Biochemist: The target is a DUF2249 domain-containing protein from Nitrososphaerota, and the binder is a nanobody. Both chains are numbered sequentially as shown.
Target sequence: MRIVTKESSDILSELKRLVGAYGEILEEYGGFAIKIIDERKFPWPDVCQLLLRLNHEVWIERRGDGLYMVSKPVSD
Starting binder: QVQLQESGGGLVQPGGSLRLSCSASGSDLDEYSFGWYRQALGKQRELVANISPFGSTTYIDSVKGRFTISRDNAKNMVYLQMNSLKPEDTAVYFCNARQIIGFGNLLIEEYWGQGTQVTVSS

Computed backbone of the complex, before any changes:
């Protein structure tokens, strides 16, 4: 059975599906902040591909409680 | 047009093992993520394990360390090795294929198998 959907909530669900227990996802300013829980098992290429295909800028930053992969929509 | 067929379910004692298989047919199967979901009687379907086109695997906490998802792209097969089975693992297990398509305005293309029953009884 084929199901095709398009929604921002479906993208969050897809991110959760990809990262599993290896990251924690927060929605921020139209993008995402994903705390890296297990650097070795975190699906770096899968998450980067998804975020870049959303036309987001993606970067890594250290915050007080750990390392994050962060994305925000490209302006204009 | 992806078709999925699960097999390998059955009755097993607690502590036992089963290996589920999912046969996939269609085009560009190497571009899909595959997952195993399960649905226990009276409950919502829940993700169990996922394997990406890049080979990355993820699991829910309750099966981590006991279940292993793998894929054989040459044979278009996806497997779920289930060890140390518990009564709470009793469910219908579904194979799933997902692909995100497009750019900017993404769509999720998703296919489901018919399911295979796993029963773990004491």
């Amino acid at each position: 059975m084929r199901i095709v959907t398009k929604e921002s909530s479906d993208i969050l669900s897809e991110l959760k599906r990809l990262v599993g227990a290896y990251g924690e996802i927060l929605e921020e300013y139209g993008g995402f902040a994903i705390k890296i829980i297990d650097e070795r098992k975190f699906p770096w290429p899968d998450v980067c591909q998804l975020l870049l295909r959303l036309n987001h800028e993606v970067w890594i930053e250290r915050r007080g409680d750990g390392l994050y992969m962060v994305s925000k929509p490209v302006s204009d | 047009q992806v078709q999925l067929q699960e097999s390998g379910g059955g009755l097993v004692q607690p502590g036992g093992s089963l290996r589920l298989s999912c046969s996939a047919s269609g085009s560009d199967l190497d571009e899909y993520s595959f997952g195993w979901y399960r649905q226990a009687l009276g409950k919502q379907r829940e993700l169990v394990a996922n394997i990406s086109p890049f080979g990355s695997t993820t699991y829910i906490d309750s099966v981590k360390g006991r279940f292993t998802i793998s894929r054989d792209n040459a044979k278009n097969m996806v497997y779920l090795q289930m060890n140390s089975l518990k009564p709470e693992d009793t469910a219908v297990y579904f194979c799933n294929a997902r692909q995100i398509i497009g750019f900017g305005n993404l769509l999720i293309e998703e296919y489901w198998g018919q399911g295979t029953q796993v029963t773990v009884s004491s």

Structural biologist: Nothing here is measured at the bench: the structures are computed, and each effect is called from how a structure prediction model rates the interface.

Biochemist: The first trial makes two edits in the binder's CDR3, N105K and L107E. N105 has no lasting contact with the target, and L107 only grazes the target's V4 and T5. Do N105K and L107E together make the binder–target association less stable?

Structural biologist: No, predicted stability is about the same, so the starting design remains the running best. K105 still reaches nothing on the target. E107 does find a partner, lying against the target's K6 and forming a salt bridge with it. Perhaps that gains little overall because both charges must give up water to pair.

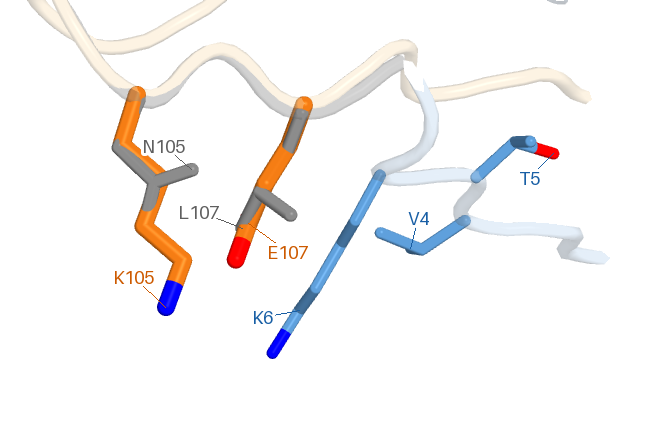
Close-up of L107E and N105K with target residues V4, T5 and K6, the old side chains in gray, the new ones in orange and the target in blue. Each close-up shows one of several predicted models, with close polar atoms joined by dashes; the discussion ignores those that don't recur across predictions.

Biochemist: Next is Y59M, in CDR2. Y59 makes no steady contact with the target. Assume Y59M were introduced. Is binding to the target predicted to drop?

Structural biologist: No, it's predicted to stay level, and the running best is unchanged. M59 makes no steady contact either. Swapping an aromatic side chain for a flexible, greasy one probably matters little where neither meets the target.

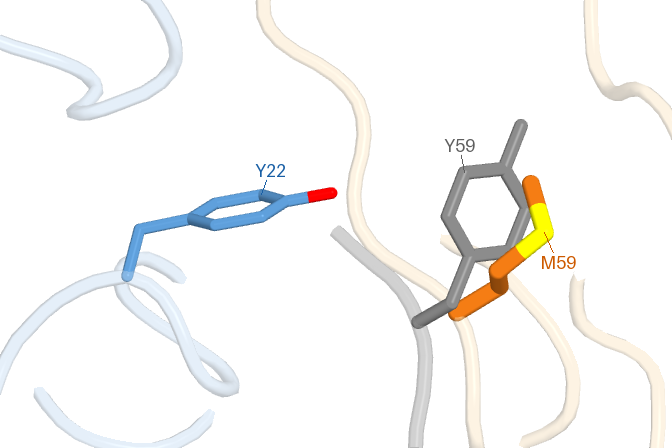
Close-up of Y59M with target residue Y22.

Biochemist: This trial pairs R98Y with L107E, both in CDR3. R98 lies against the target's R17, a like charge, and forms a salt bridge with the target's E14. L107 has only its light touch on V4 and T5. Tell me if the pair compromises binding.

Structural biologist: Yes, predicted binding is badly compromised, and the starting design stays the running best. The model no longer places the complex with any confidence, so there are no new contacts to trust. Tyrosine carries no positive charge to pair with E14, which may be the heart of it. L107E does no visible harm beside N105K in the first trial, so suspicion leans towards R98Y, but this trial doesn't isolate it.

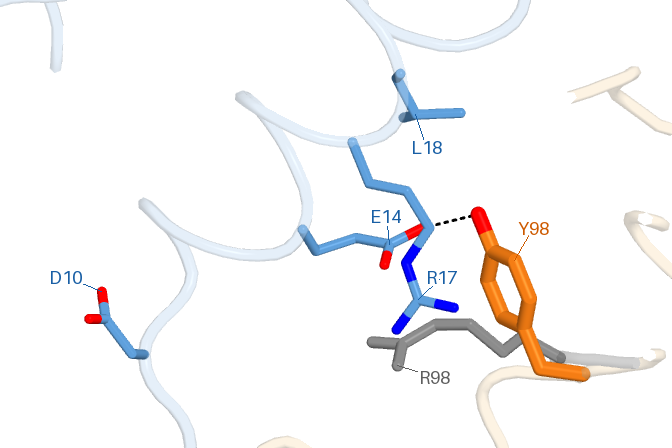
Close-up of R98Y with target residues D10, E14, R17 and L18.

Biochemist: F103L is a single edit in CDR3. F103 rests against the target's R53 and N55. Would you expect F103L to loosen this binder's hold on the target?

Structural biologist: Yes, the hold is predicted to loosen, by a plain margin, and the edit is dropped. L103 still meets R53 but loses N55, and the neighboring L106 gives up its contacts with R53 and L54. Leucine is smaller than phenylalanine and has no ring, so it probably covers less of this surface while remaining just as unsuited to polar neighbors.

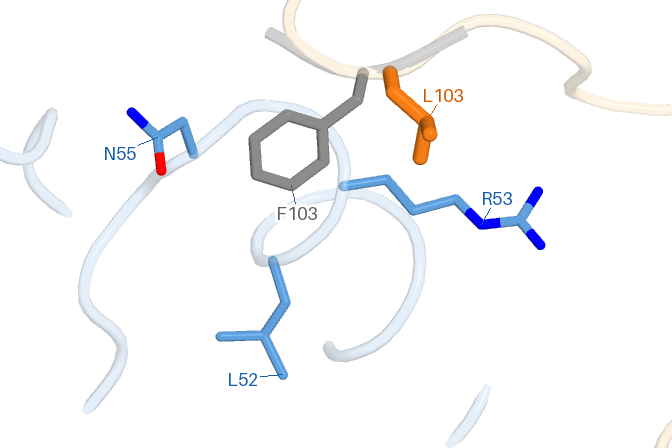
Close-up of F103L with target residues L52, R53 and N55.

Biochemist: One position earlier, G102L puts a side chain where glycine has none. G102 makes only slight contact with the target's R53. A basic question, then: what does G102L do to affinity for the target?

Structural biologist: It reduces it, according to the prediction, and the running best stands. L102 itself gains contact with R53 and L54, but F103 loses R53 and N55, and G104 loses its backbone-to-backbone hydrogen bond with R53. The likely reason is bulk: the new side chain seems to take space at its neighbors' expense.

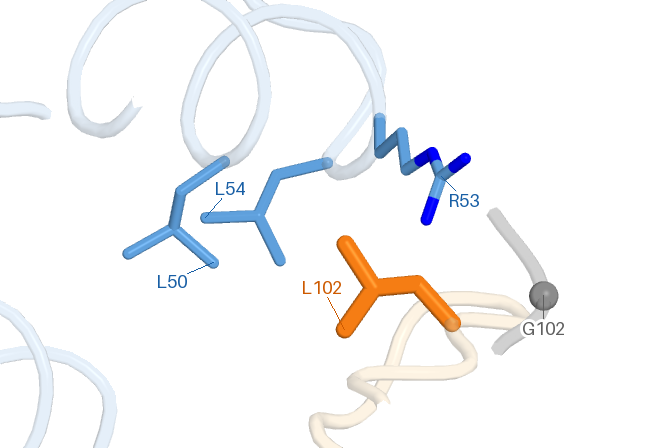
Close-up of G102L with target residues R53, L50 and L54, the old binder laid onto the new pose.

Biochemist: This trial combines T58N in CDR2 with L107K in CDR3. T58 lightly touches the target's R17 and L18, and L107 lightly touches V4 and T5. When comparing with the running best, does the T58N and L107K version have improved binding to the target?

Structural biologist: Yes, predicted binding improves, and both edits are carried forward in a new running best. The side chain of N58 hydrogen-bonds to the backbone of R17 and L18 and rests against Y22. K107 forms a salt bridge with E7. Nearby, the backbones of F54 and T57 gain hydrogen bonds to D46 and Y22 respectively, and I108 meets S8, while S56 loses its hydrogen bond to D46. Asparagine's polar amide and lysine's positive charge both plausibly suit their new partners, but the trial can't divide the credit.

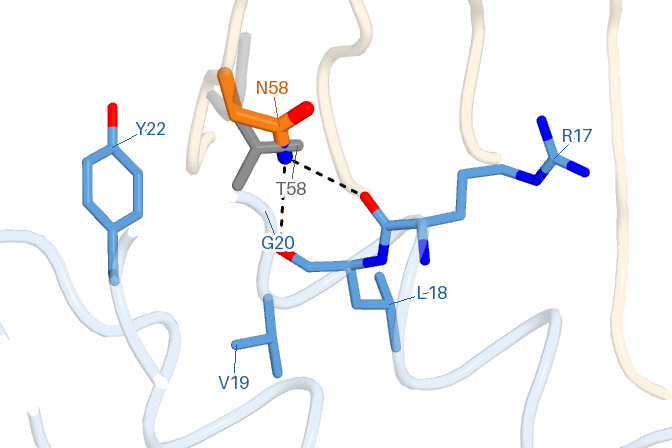
Close-up of T58N with target residues R17, L18, V19, G20 and Y22.

Biochemist: Starting from that version, the next trial makes S56L in CDR2 and L106M in CDR3. S56 sits against the target's P43, and L106 against I11, R53 and L54. Does this pair make the association less stable?

Structural biologist: Yes, it's predicted to be far less stable, and neither edit is kept. The model loses confidence in where the binder sits, so the contacts can't explain the fall. Both replacements are greasy, and nothing here shows which one does the damage.

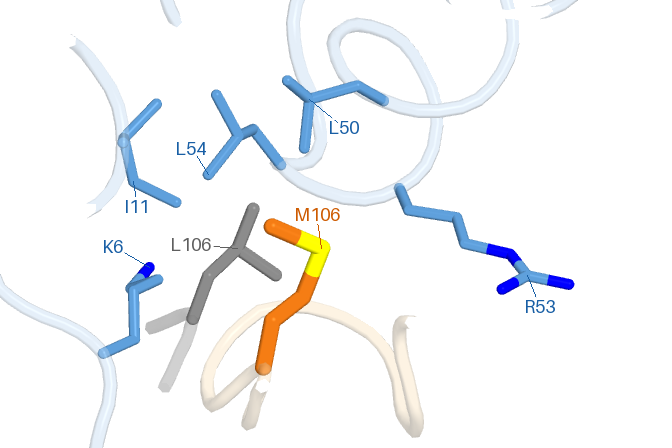
Close-up of L106M with target residues K6, I11, L50, R53 and L54.

Biochemist: Now S56Y in CDR2 comes with R98D in CDR3. S56 is again the residue against P43, and R98 again has its salt bridge with E14 and its contact with R17. Assume both were introduced. Is binding predicted to drop?

Structural biologist: Yes, it's predicted to drop sharply, and the running best holds. Again there's no reliable placement to read. Aspartate would set a negative charge where R98 pairs with the negative E14, so repulsion is a reasonable suspect. S56Y adds a large ring at the same time, and its share is unknown.

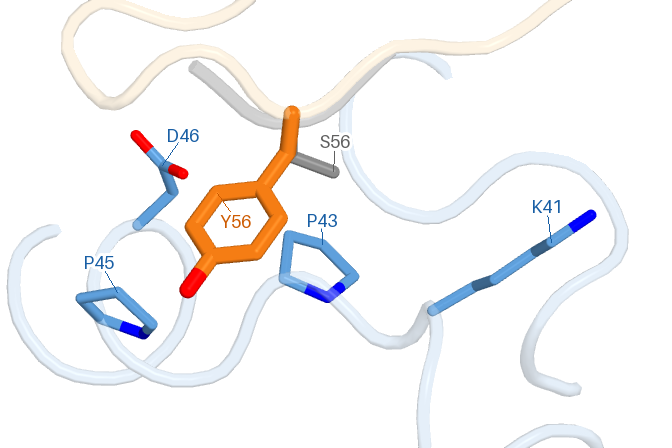
Close-up of S56Y with target residues K41, P43, P45 and D46, the variant laid onto the earlier design's pose.

Biochemist: F103L returns, this time with E110R, also in CDR3. F103 rests on R53 and N55, and E110 lightly touches the target's V4, T5 and K6. Tell me if the two edits compromise binding.

Structural biologist: Yes, severely, by the prediction, and they're discarded. The model offers no dependable placement. F103L alone is predicted to cost less than this on the starting design, so E110R may add to the harm, perhaps because arginine brings a positive charge near the positive K6. The backgrounds differ, so that remains a suspicion.

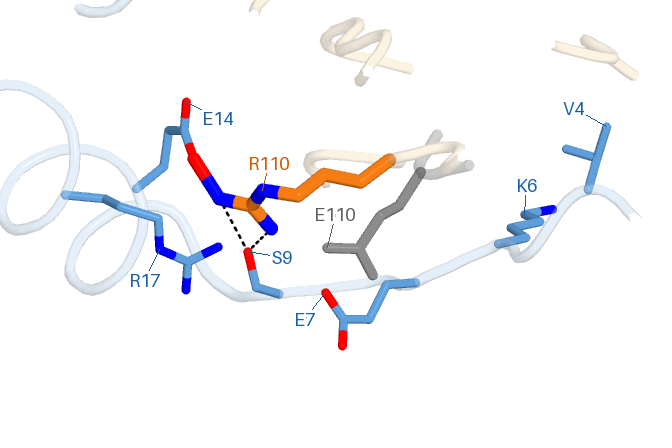
Close-up of E110R with target residues V4, K6, E7, S9, E14 and R17.

Biochemist: Q99P is a single CDR3 edit, at a residue with no steady contact with the target. It sits between R98 and I100, which both touch the target. Would you expect Q99P to loosen the binder's hold?

Structural biologist: Yes, the hold is predicted to loosen drastically, and the running best stays. No trustworthy pose remains. As Q99 isn't a contact residue, the likely cause is the loop itself: proline restricts the backbone, which could disturb how R98 and I100 are presented.

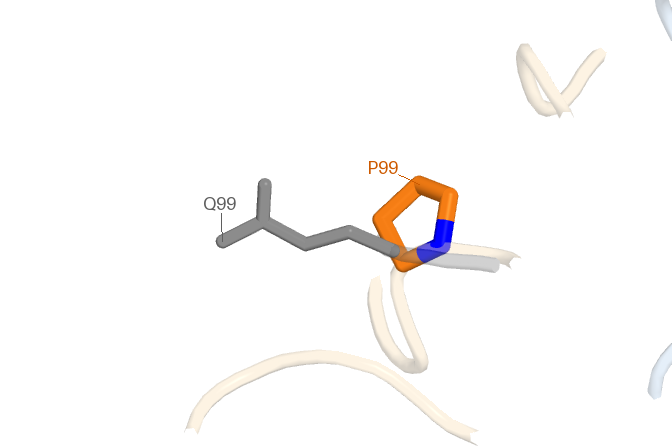
Close-up of Q99P, with no target residue near enough to be drawn.

Biochemist: P53S is in CDR2, where P53 makes slight contact with the target's D46. What does P53S do to affinity for the target?

Structural biologist: It leaves predicted affinity alone, so the running best doesn't change. S53 keeps the same slight contact with D46, though the whole pose shifts. N50 gains a hydrogen bond to R17, S56 one to D46, and the backbone of I108 one to the backbone of V4. In exchange, the backbones of F54 and T57 lose their hydrogen bonds to D46 and Y22, and K107 no longer lies against E7. These gains and losses may simply offset each other.

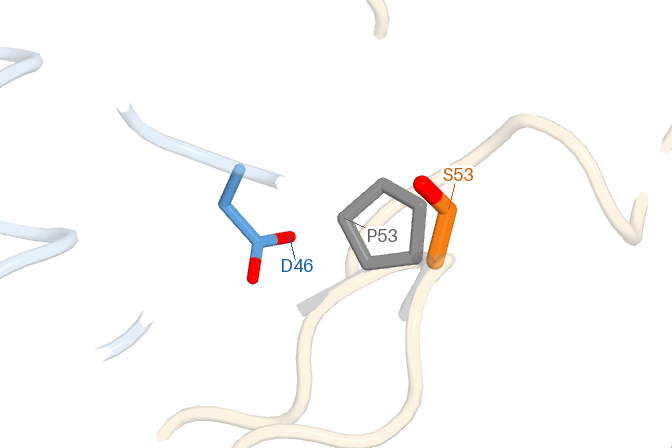
Close-up of P53S with target residue D46.

Biochemist: E109Y is a lone CDR3 edit. E109 only brushes the target's T5. When comparing with the running best, does the E109Y version have improved binding?

Structural biologist: Yes, predicted binding improves, and E109Y joins T58N and L107K in the new running best. Y109 lies against E7. Elsewhere, Q3 meets I3, Y111 meets T5, and the backbone of E110 hydrogen-bonds to the backbone of K6. The edit removes a negative charge close to the negative E7 and offers a broad aromatic surface instead, which probably helps.

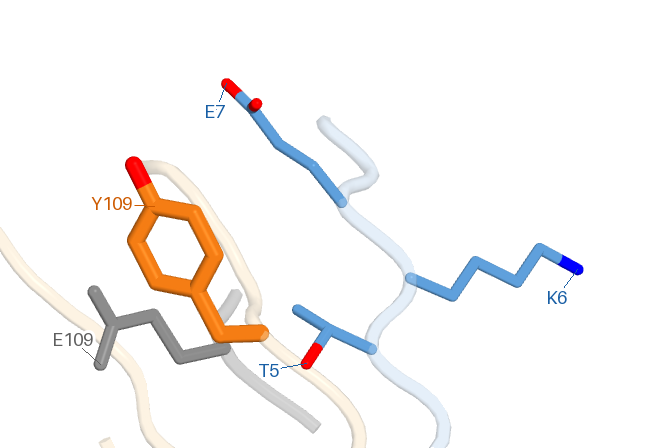
Close-up of E109Y with target residues T5, K6 and E7.

Biochemist: From there, the trial makes L106N and Y109R, both in CDR3. L106 covers the target's I11, R53 and L54, and Y109 now covers E7. Do these edits make the association less stable?

Structural biologist: Yes, far less stable, by the prediction, and both are rejected. N106 still meets I11 and L54 but not R53, while R109 finds no steady contact. I108 gains I11, yet I100 loses E14 and its backbone hydrogen bond to R53, and the backbone of G102 loses its own bond to R53. A polar asparagine is probably a poor match for greasy I11 and L54, though Y109R may share the blame.

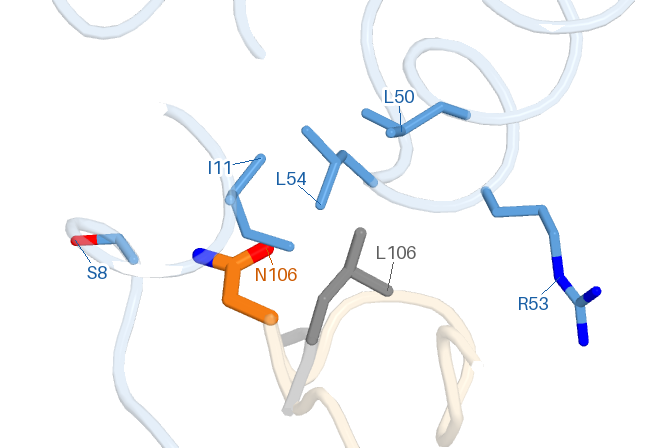
Close-up of L106N with target residues S8, I11, L50, R53 and L54.

Biochemist: Here Q99P comes back alongside N105K. Neither Q99 nor N105 has a steady contact with the target. Assume both were introduced. Is binding predicted to drop?

Structural biologist: Yes, it's predicted to fall steeply, and the running best stands. The model can't settle on a pose. This matches Q99P on its own, whereas N105K shows no net cost beside L107E, so the proline's rigidity is again the likelier problem.

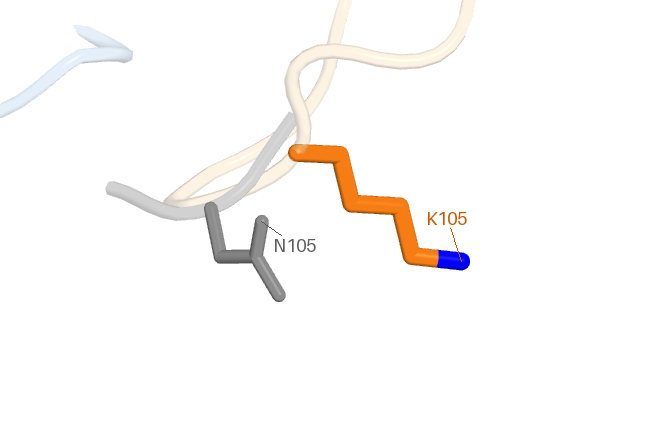
Close-up of N105K, with no target residue near enough to be drawn.

Biochemist: This trial pairs F103N with I108L in CDR3. F103 rests on R53 and N55. I108 touches S8 and E14, and its backbone hydrogen-bonds to the backbone of S8. Tell me if the pair compromises binding.

Structural biologist: It doesn't; it's predicted to strengthen it, and both edits are carried forward. N103 keeps only a faint contact with R53, while L108 lies against D10 and E14. S33 gains hydrogen bonds to E14 and R17, and L47 meets R17. There are losses too: Q3 leaves I3, and K107 gives up E7, salt bridge included. Asparagine's polarity may suit the surroundings of R53 and N55 better than leucine's grease did, but the two edits can't be separated.

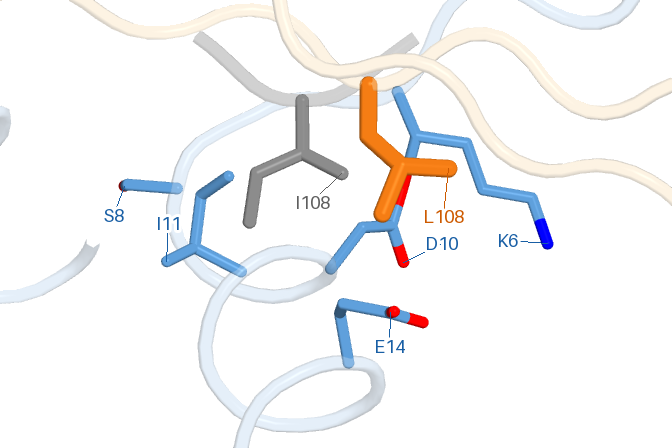
Close-up of I108L with target residues K6, S8, D10, I11 and E14.

Biochemist: The next pair is N58A in CDR2 and G104L in CDR3. The side chain of N58 hydrogen-bonds to the backbone of L18 and rests on Y22. G104 shares a backbone-to-backbone hydrogen bond with R53. Would you expect N58A and G104L to loosen the hold?

Structural biologist: Yes, it's predicted to loosen greatly, so neither is kept. A58 touches V19 and Y22, but its side chain can't hydrogen-bond. L104 makes no steady contact, and the bond to R53 is gone. N50 trades its bond to the backbone of R17 for another hydrogen bond to that residue, and K64 reaches Y22, but T57 loses its backbone bond to Y22 and R98 its contact with E14. The lost hydrogen bonds probably matter, with the shares unresolved.

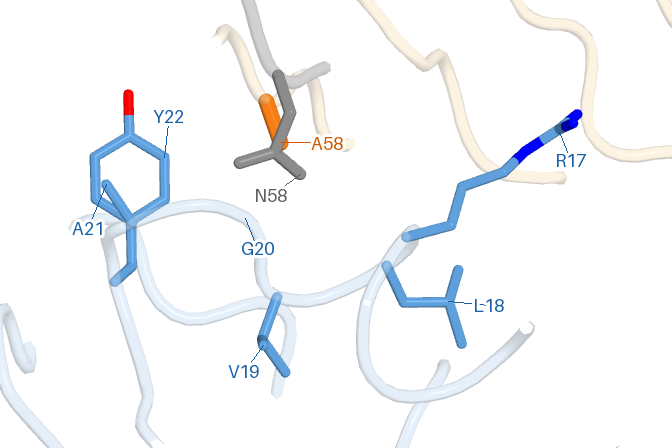
Close-up of N58A with target residues R17, L18, V19, G20, A21 and Y22.

Biochemist: Which design is the overall best, then?

Structural biologist: The one carrying T58N, F103N, L107K, I108L and E109Y, predicted to bind far better than the start.
Final binder: QVQLQESGGGLVQPGGSLRLSCSASGSDLDEYSFGWYRQALGKQRELVANISPFGSTNYIDSVKGRFTISRDNAKNMVYLQMNSLKPEDTAVYFCNARQIIGNGNLKLYEYWGQGTQVTVSS

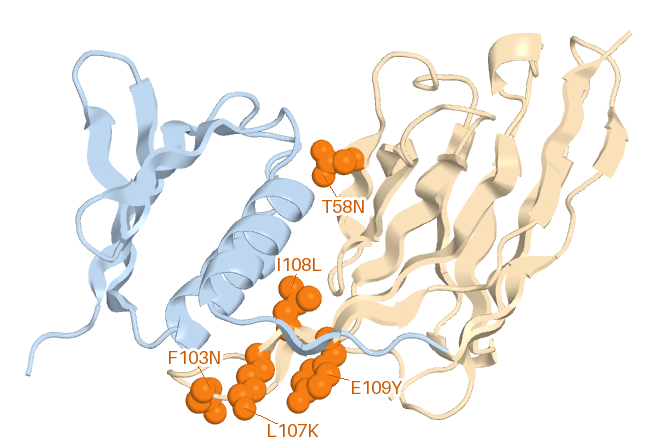
The whole final complex, with the target in pale blue, the binder in pale orange and the side chains that differ from the start as orange spheres.

Biochemist: What does this target want from a binder?

Structural biologist: The predictions favor a positive charge at 98, facing E14: both replacements of R98 fail, though each has a companion edit. At 106 they favor leucine against I11 and L54, with the same caveat. I100 also sits here, touching I11, E14 and L50, but is never varied.

In CDR2, they favor a polar side chain at 58 that can reach the backbone of L18, and a small one at 56 beside P43. The evidence for both comes from paired edits. F54, against P45, D46 and Q49, is untested.

At 109, an aromatic side chain is favored over a negative one, and that edit stands alone. At 103, leucine is disfavored, while asparagine is acceptable alongside I108L. Position 107 tolerates either charge, but K107's salt bridge is absent from the final design, so it's no anchor.

What to avoid is clearest in the CDR3 backbone: proline at 99, and leucine at 102. Leucine at 104 is suspect too, since G104 meets R53 through its backbone. Positions 53 and 59 tolerate the single edits tried, so they look like poor places to seek large gains.